# Designing a minibinder against a RelE/ParE family toxin

The target is a type II toxin-antitoxin system RelE/ParE family toxin from Alphaproteobacteria: MKLRYTLRAATELEEVLSFIDERSPQGARSVKSRIQAVTALLLRYPQAGHPTSKSGIRRMIVYPYPYLIFYRVTETEIVIHGVRHSARRPSSSKPGK

The starting design is a minibinder of 63 residues: SISKETFIAMVFHILEAQLEAGKTLEDALDYFENHLDEYAGRPVSEERKQLAKKLAREFYAAQ

Predicted starting complex, target first:
């Protein structure tokens, strides 16, 4: 099974890593390493990610970082469709007092 | 009757939900081990439970 990025996903990945790199080059390397670990897992276990509302698109968190990988599984490929920030909001997940 | 592929996907679904909820890896693994039979809808073999734990530790805790 082969790994492929759509043009949009490759662009999003570059933008995410550049954004992090401007603030922390070591942080960018760490996030890149975790993305590579996630994509390697998906090549072994294509259905590890959660289904999304878009038919055939799954998502997987780049743990422990707040990023999501969106992908599709074909017979021969894992196709990465997006790399996006997970909008985790501690205050928005808590009811007001 | 659950394929290995389906079983592994279920394992990651359970663990990701717990990690997204803020649990540590150890707490997420404890939850997984105590509730896996319920998610599978049947008893899961000890061999499959140990495989799931090994894969989860290798993936989430590897350096």
């Amino acid at each position: 099974m082969k790994l492929r990025y759509t043009l949009r996903a490759a662009t999003e990945l570059e933008e995410v890593l550049s954004f992090i790199d401007e603030r922390s080059p070591q942080g960018a390397r760490s996030v890149k390493s975790r993305i590579q670990a996630v994509t390697a897992l998906l090549l072994r276990y294509p259905q590890a990610g959660h289904p999304t509302s878009k038919s055939g698109i799954r998502r997987m968190i780049v743990y422990p970082y707040p990023y999501l990988i969106f992908y599709r599984v074909t017979e021969t490929e894992i196709v990465i469709h997006g790399v996006r920030h997970s909008a985790r909001r501690p205050s928005s997940s808590k009811p007001g007092k | 009757s659950i394929s290995k592929e389906t079983f592994i996907a279920m394992v990651f679904h359970i663990l990701e939900a717990q990690l997204e909820a803020g649990k540590t890896l150890e707490d997420a693994l404890d939850y997984f081990e105590n509730h896996l039979d319920e998610y599978a809808g049947r008893p899961v073999s000890e061999e499959r439970k140990q495989l799931a734990k090994k894969l989860a530790r290798e993936f989430y805790a590897a350096q």

The site on the target combines a helix bearing R34 and the hydrophobic A37, V38 and L41, a loop running from Y45 to H50, and a strand bearing R58, R59, M60 and I61, with Y63 just beyond. The binder meets it with helices 1 and 3. All structures and outcomes described here come from computation, and none has been measured. Each design is compared with the baseline, the best design up to that point.

## E5K and Y60R

What happens when two binder positions become positively charged? E5 in helix 1 has no steady partner, while Y60 in helix 3 rests against target Y63.

Predicted affinity falls, and the binder can no longer be placed with confidence. Losing the contact between aromatic rings may be responsible, though the two substitutions are not separated here.

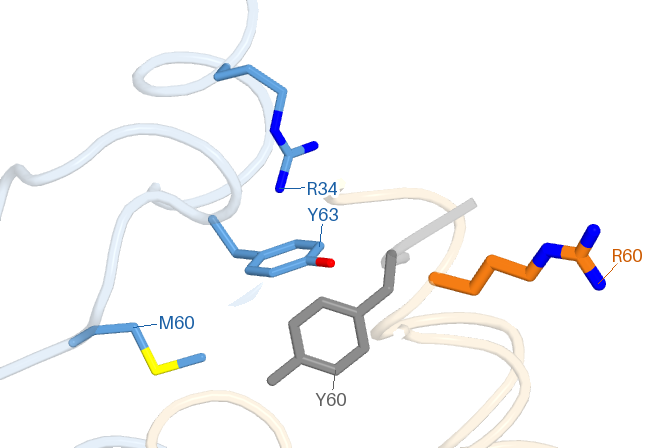
Y60R near target R34, M60 and Y63, with the old side chain in gray, the new one in orange and target residues in blue. Each close-up shows one of several predicted models, with close polar atoms joined by dashes; the text follows the consensus of the predictions, so the two can differ.

## I8L and L19M

How does helix 1 respond to exchanging one hydrophobic side chain for another? Binder I8 touches target Y45, and L19 touches target Y63.

This design is inferior by the score, so the starting design remains the baseline. No reliable bound arrangement emerges, which suggests that shape matters beside at least one of these tyrosines.

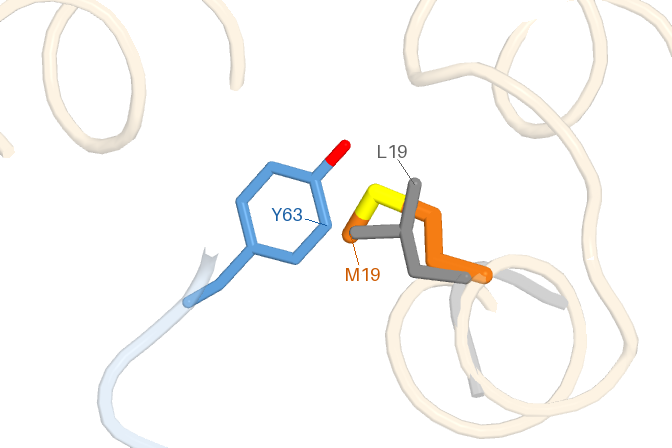
L19M beside target Y63, with the variant laid onto the earlier pose.

## A21Q and L55M

What do longer side chains do at the edges of the site? A21 in helix 1 grazes target R88, and L55 in helix 3 lies against target Y45.

Predicted affinity is essentially unchanged, and neither substitution is kept. Q21 still only grazes R88, while M55 has no steady target contact, so this position's contact with Y45 seems dispensable.

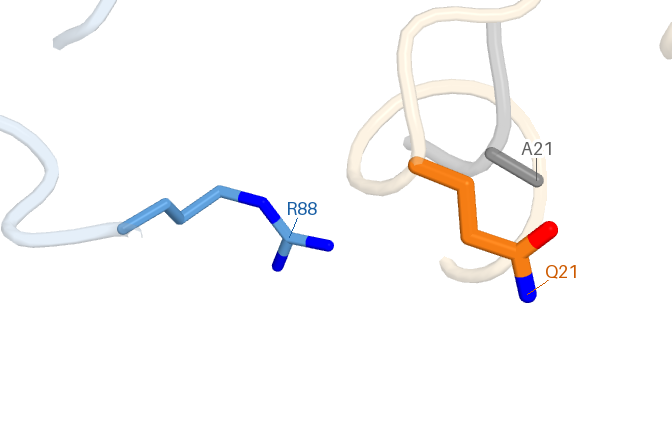
A21Q beside target R88.

## F59M

Can a flexible methionine take the place of an aromatic ring? F59 in helix 3 covers target A37, V38, L41 and M60, and its backbone hydrogen-bonds to target R34.

The modelled interaction gets weaker, and F59 stays. The variant has no dependable pose, so in this sequence the ring may be needed to settle the binder on the hydrophobic patch.

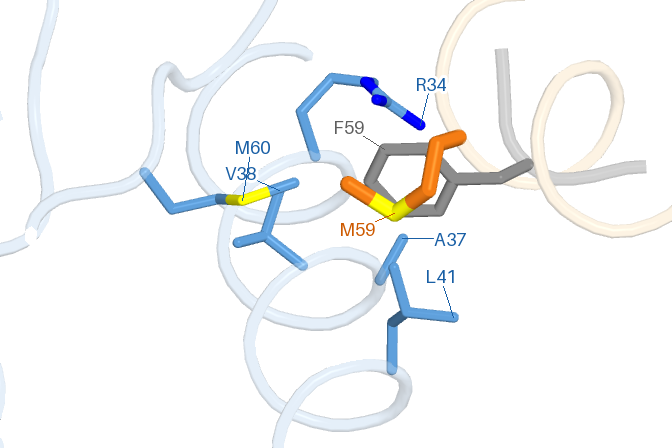
F59M among target R34, A37, V38, L41 and M60.

## E5K and E16Q

What follows from replacing two glutamates in helix 1? E5 makes no lasting contact, while E16 lies against target H50, M60 and I61.

Predicted affinity rises, and this design becomes the baseline. K5 reaches target Y45, and Q16 keeps the M60 contact while hydrogen-bonding to the backbone of I61. A neutral amide can both donate and accept hydrogen bonds and is probably easier to bury than a carboxylate, although either substitution could supply the gain.

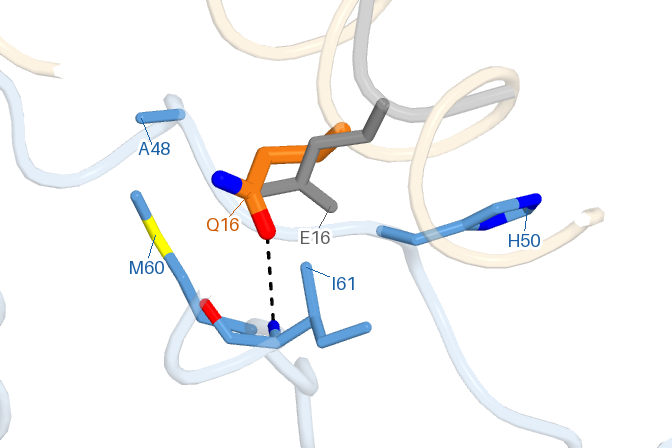
E16Q with target A48, H50, M60 and I61.

## A17P

What does a proline do within helix 1? The alanine it replaces only brushes target H50.

The substitution is expected to reduce affinity and is dropped. P17 makes fuller contact with H50, but proline lacks the backbone hydrogen that helical bonding needs, and probably strains the helix next to Q16.

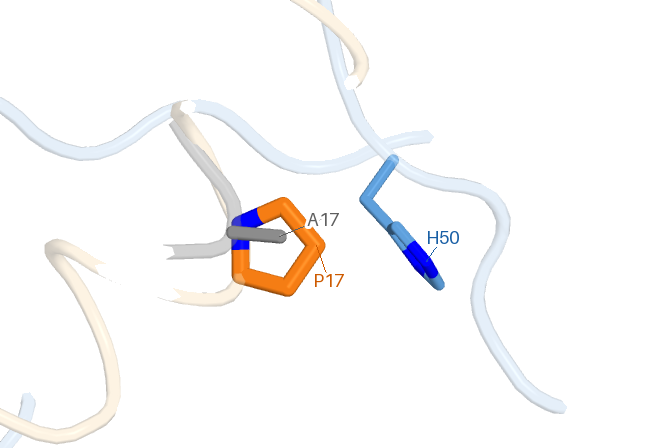
A17P beside target H50.

## H13R and E46P

How does an arginine at the interface fare alongside a proline away from it? In the baseline, H13 in helix 1 touches target H50, and E46 in helix 3 has no steady partner.

Predicted affinity increases greatly, and both substitutions are carried forward. R13 lies along target A48 and G49 and hydrogen-bonds to the backbone of Q47, while its own backbone bonds to that of A48. Its reach and hydrogen-bond donors plausibly suit this loop, despite the positive charge of target R58 nearby. P46 stays off the target, but an indirect contribution cannot be excluded.

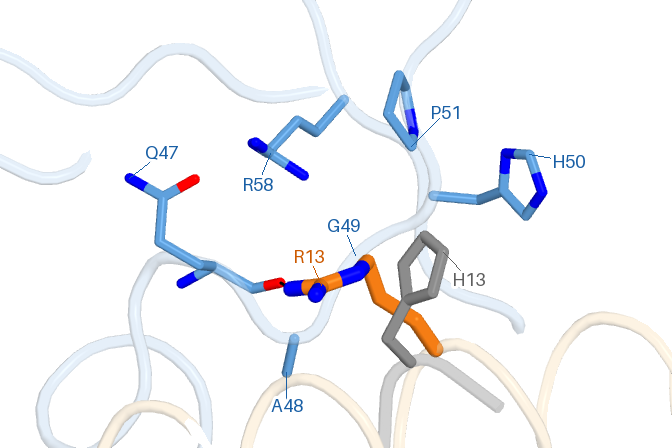
H13R with target Q47 through P51 and R58.

## E20K and L25F

What comes of reversing a charge and adding a ring? E20 in helix 1 forms a salt bridge with target R59 and touches I61, while L25 in helix 2 just reaches target Y63.

The modelled interaction gets much weaker, and the baseline stands. No convincing complex is found. Lysine would turn attraction to R59 into repulsion, a likely cause, though the bulk of F25 may contribute.

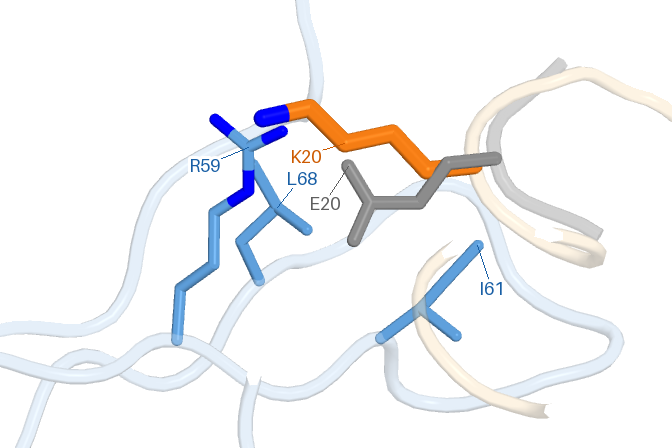
E20K near target R59, I61 and L68, with the variant laid onto the earlier pose.

## R13H and Q16E

What if binder positions 13 and 16 return to their starting residues? R13 hydrogen-bonds to the backbone of target Q47 and A48. Q16 bonds to the backbone of target R59 and I61 and touches H50 and M60.

Predicted affinity falls sharply, so R13 and Q16 stay. H13 still bonds extensively to the loop and E16 to I61, so the hydrogen bonds alone do not explain the drop. Burying a charge at position 16 may be costly, and elsewhere binder K5, E20 and Q63 lose touch with target Y45, I61 and P64, respectively.

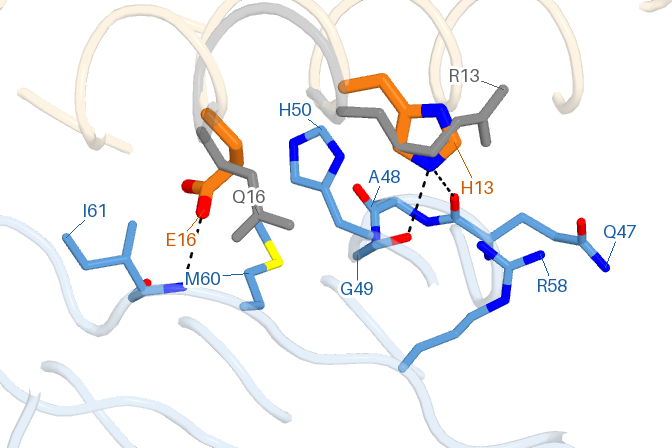
R13H and Q16E with target Q47 through H50, R58, M60 and I61.

## D27E and L36V

Do conservative substitutions in helix 2 matter? Neither D27 nor L36 is in steady contact with the target.

The design is superior by the score and becomes the baseline. E27 and V36 also stay off the target, and binder F59 loses a packing contact with target R34. These contacts do not account for the gain, which might arise within the binder's own fold.

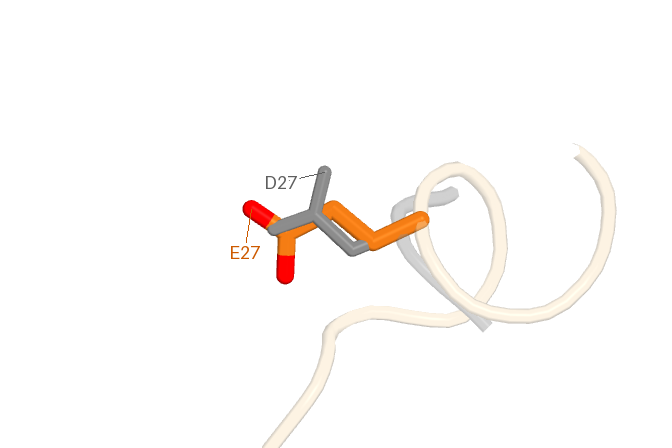
D27E, with no target residue close enough to be drawn.

## L55A

What is the effect of trimming a leucine in helix 3? In this baseline, L55 makes only glancing contact with target Y45.

Predicted affinity decreases steeply, and the leucine is retained. A55 does meet Y45, but the binder shifts: K5 moves from target Y45 to Q47, A9 leaves Q47, and R13 loses its bond to the Q47 backbone. Since methionine is tolerated in an earlier design, bulk here may help hold the binder's shape or orientation.

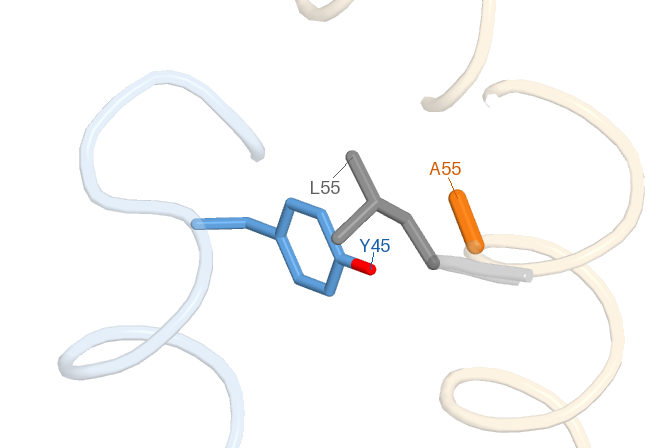
L55A beside target Y45, with the old binder laid onto the new pose.

## K5W and F12W

How does the site respond to two tryptophans in helix 1? K5 lies against target Y45, and F12 against target L41 and A48.

This design is far inferior by the score and is set aside. W5 touches target R44 and Y45, and W12 adds Y45 to the old contacts, but binder R13 loses target G49. The larger rings may disturb the fit along the loop, though neither can be blamed individually.

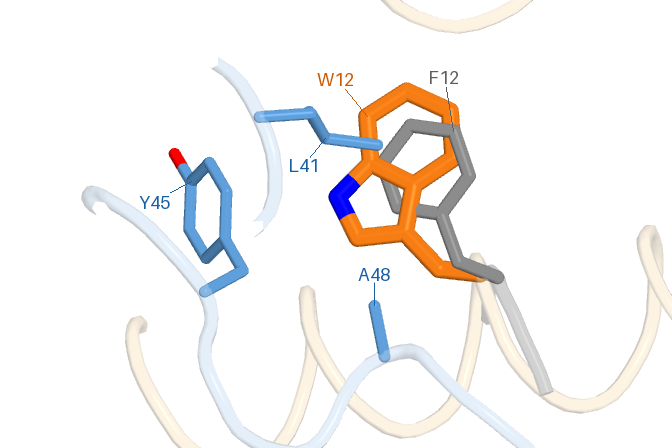
F12W with target L41, Y45 and A48.

## I8M and Q16M

What do two methionines bring to helix 1? I8 touches target Y45, while Q16 touches target M60 and now hydrogen-bonds to the backbone of A48 and I61.

The pair is expected to reduce affinity and is not kept. M8 remains on Y45, and M16 spreads across target G49, H50, M60 and I61. That wider contact probably fails to repay the loss of glutamine's hydrogen bonds, although M8 may share the cost.

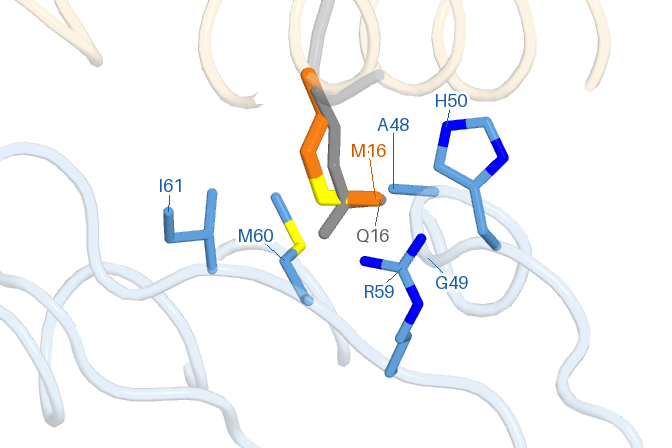
Q16M with target A48 through H50 and R59 through I61.

## Q16L and A21D

What about a leucine and an aspartate in the same helix? Q16 links the backbone of target A48 and I61, whereas A21 now has no steady partner.

Predicted affinity falls a long way, leaving the baseline as it is. L16 touches only target M60, and D21 makes no lasting contact. The lost hydrogen bonds are again a likely cause, and aspartate may also destabilize the helix.

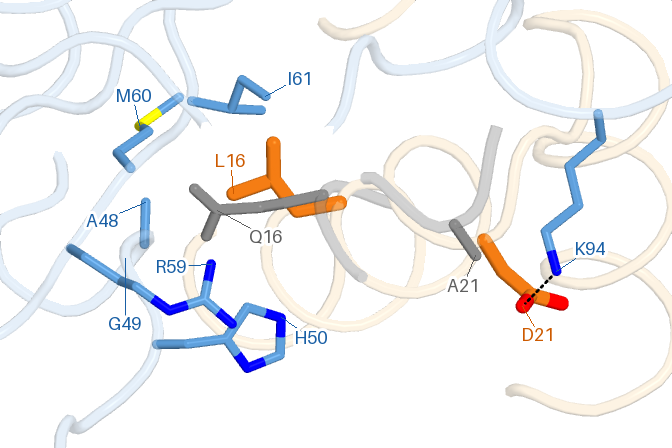
Q16L and A21D with target A48 through H50, R59 through I61 and K94.

## F12K and Q16E

How do two charged residues fare in the middle of the interface? Binder F12 sits against target L41 and A48, and Q16 bonds to the target backbone beside M60.

The modelled interaction becomes far weaker, and the design is discarded. Its placement on the target is uncertain. Both new charges would probably have to shed water beside hydrophobic residues, which is costly.

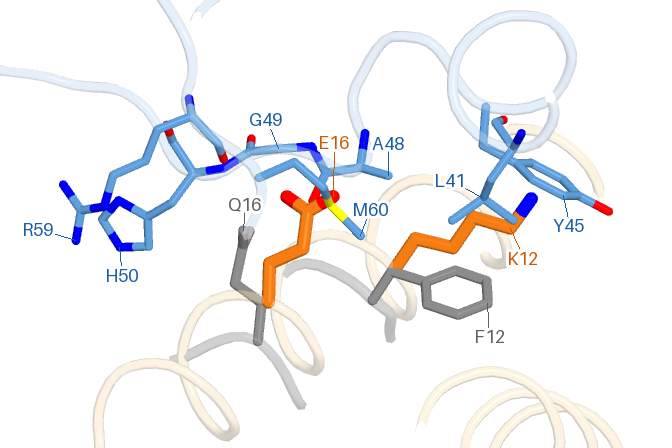
F12K and Q16E near target L41, Y45, A48, H50 and M60, with the variant laid onto the earlier pose.

## F12V and G22Q

What happens when one side chain shrinks and another is added? F12 contacts target L41 and A48, and G22, in the loop after helix 1, skims target R88.

Predicted affinity decreases, and the baseline holds. V12 reaches only A48, while Q22 meets target Y63 and P90. The binder shifts, gaining a salt bridge from its E58 to target R44 but losing the contacts of K5 with Y45 and of A9 and R13 with Q47. Valine seems too short to reach L41, and the new contacts may partly compensate.

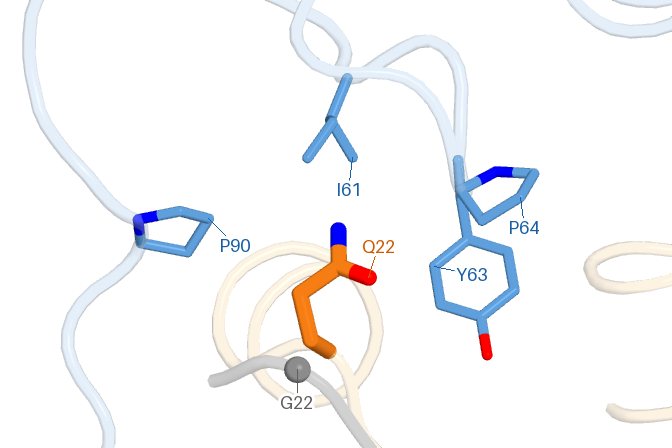
G22Q with target I61, Y63, P64 and P90, with the old binder laid onto the new pose.

## F12A

What does changing position 12 alone reveal? Alanine removes the binder ring that lies against target L41 and A48.

The substitution is expected to reduce affinity greatly, so F12 stays. No well-defined binding arrangement remains. With nothing else altered, this is the clearest sign that the ring anchors helix 1.

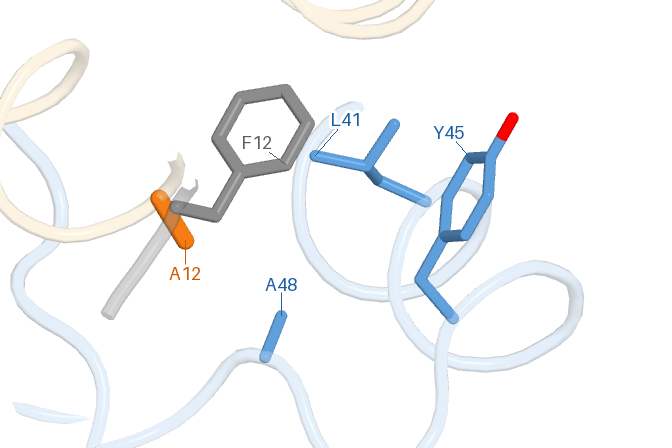
F12A with target L41, Y45 and A48.

## F59M in the current baseline

How does methionine at position 59 fare in the present sequence? Binder F59 still covers target A37, V38, L41 and M60, with its backbone bonded to R34.

The modelled interaction gets stronger, and this design becomes the baseline. M59 keeps all those contacts except M60, and binder Q16 gains contact with target I61. The same substitution lowers predicted affinity in the starting design, so its effect depends on the rest of the binder. Perhaps a better-anchored helix 1 lets a flexible side chain adapt to the patch.

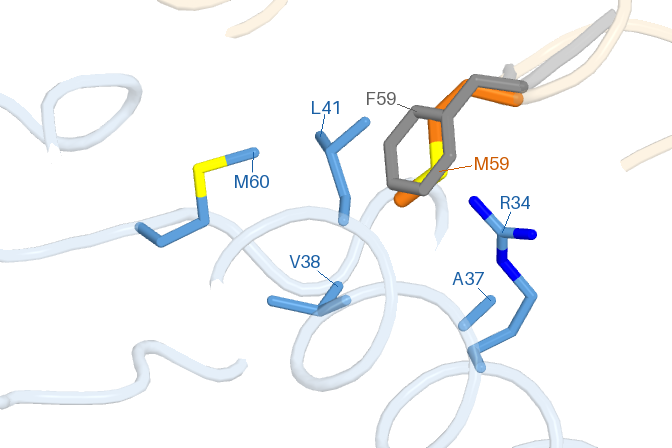
F59M with target R34, A37, V38, L41 and M60.

## What this target wants from a binder

The best design carries E5K, H13R, E16Q, D27E, L36V, E46P and F59M. It has a confidently modelled interface and far higher predicted affinity than the start.

Its sequence is: SISKKTFIAMVFRILQAQLEAGKTLEEALDYFENHVDEYAGRPVSPERKQLAKKLAREMYAAQ

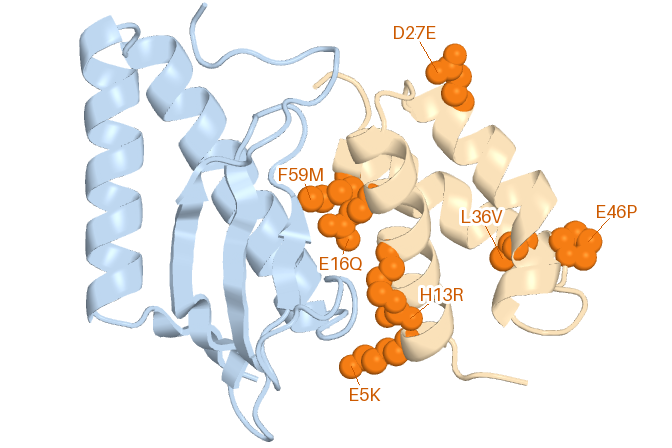
The final complex, with the target in pale blue, the binder in pale orange and side chains that differ from the start as orange spheres.

The predictions favor an interface carried mainly by binder helix 1. They prefer phenylalanine at position 12 against target L41 and A48, arginine at 13 along the backbone of the Q47 to H50 loop, and glutamine at 16 bonding to the backbone of A48 and I61. Glutamate at 20 complements target R59. Of these, only position 12 is tested alone, so the other preferences are less certain.

Around that core, binder K5 and I8 meet target Y45, while L19 and Y60 meet target Y63. In helix 3, the predictions favor a bulky side chain at 55 and a hydrophobic one at 59 facing target A37, V38 and L41, with methionine preferred only in the later sequence.

They disfavor shrinking or charging position 12, and designs with tryptophan there, an acidic or hydrophobic residue at 16, proline at 17 or lysine at 20. Added contacts often accompany lower predicted affinity, so preserving the fit of helix 1 appears to matter more than touching more of the target.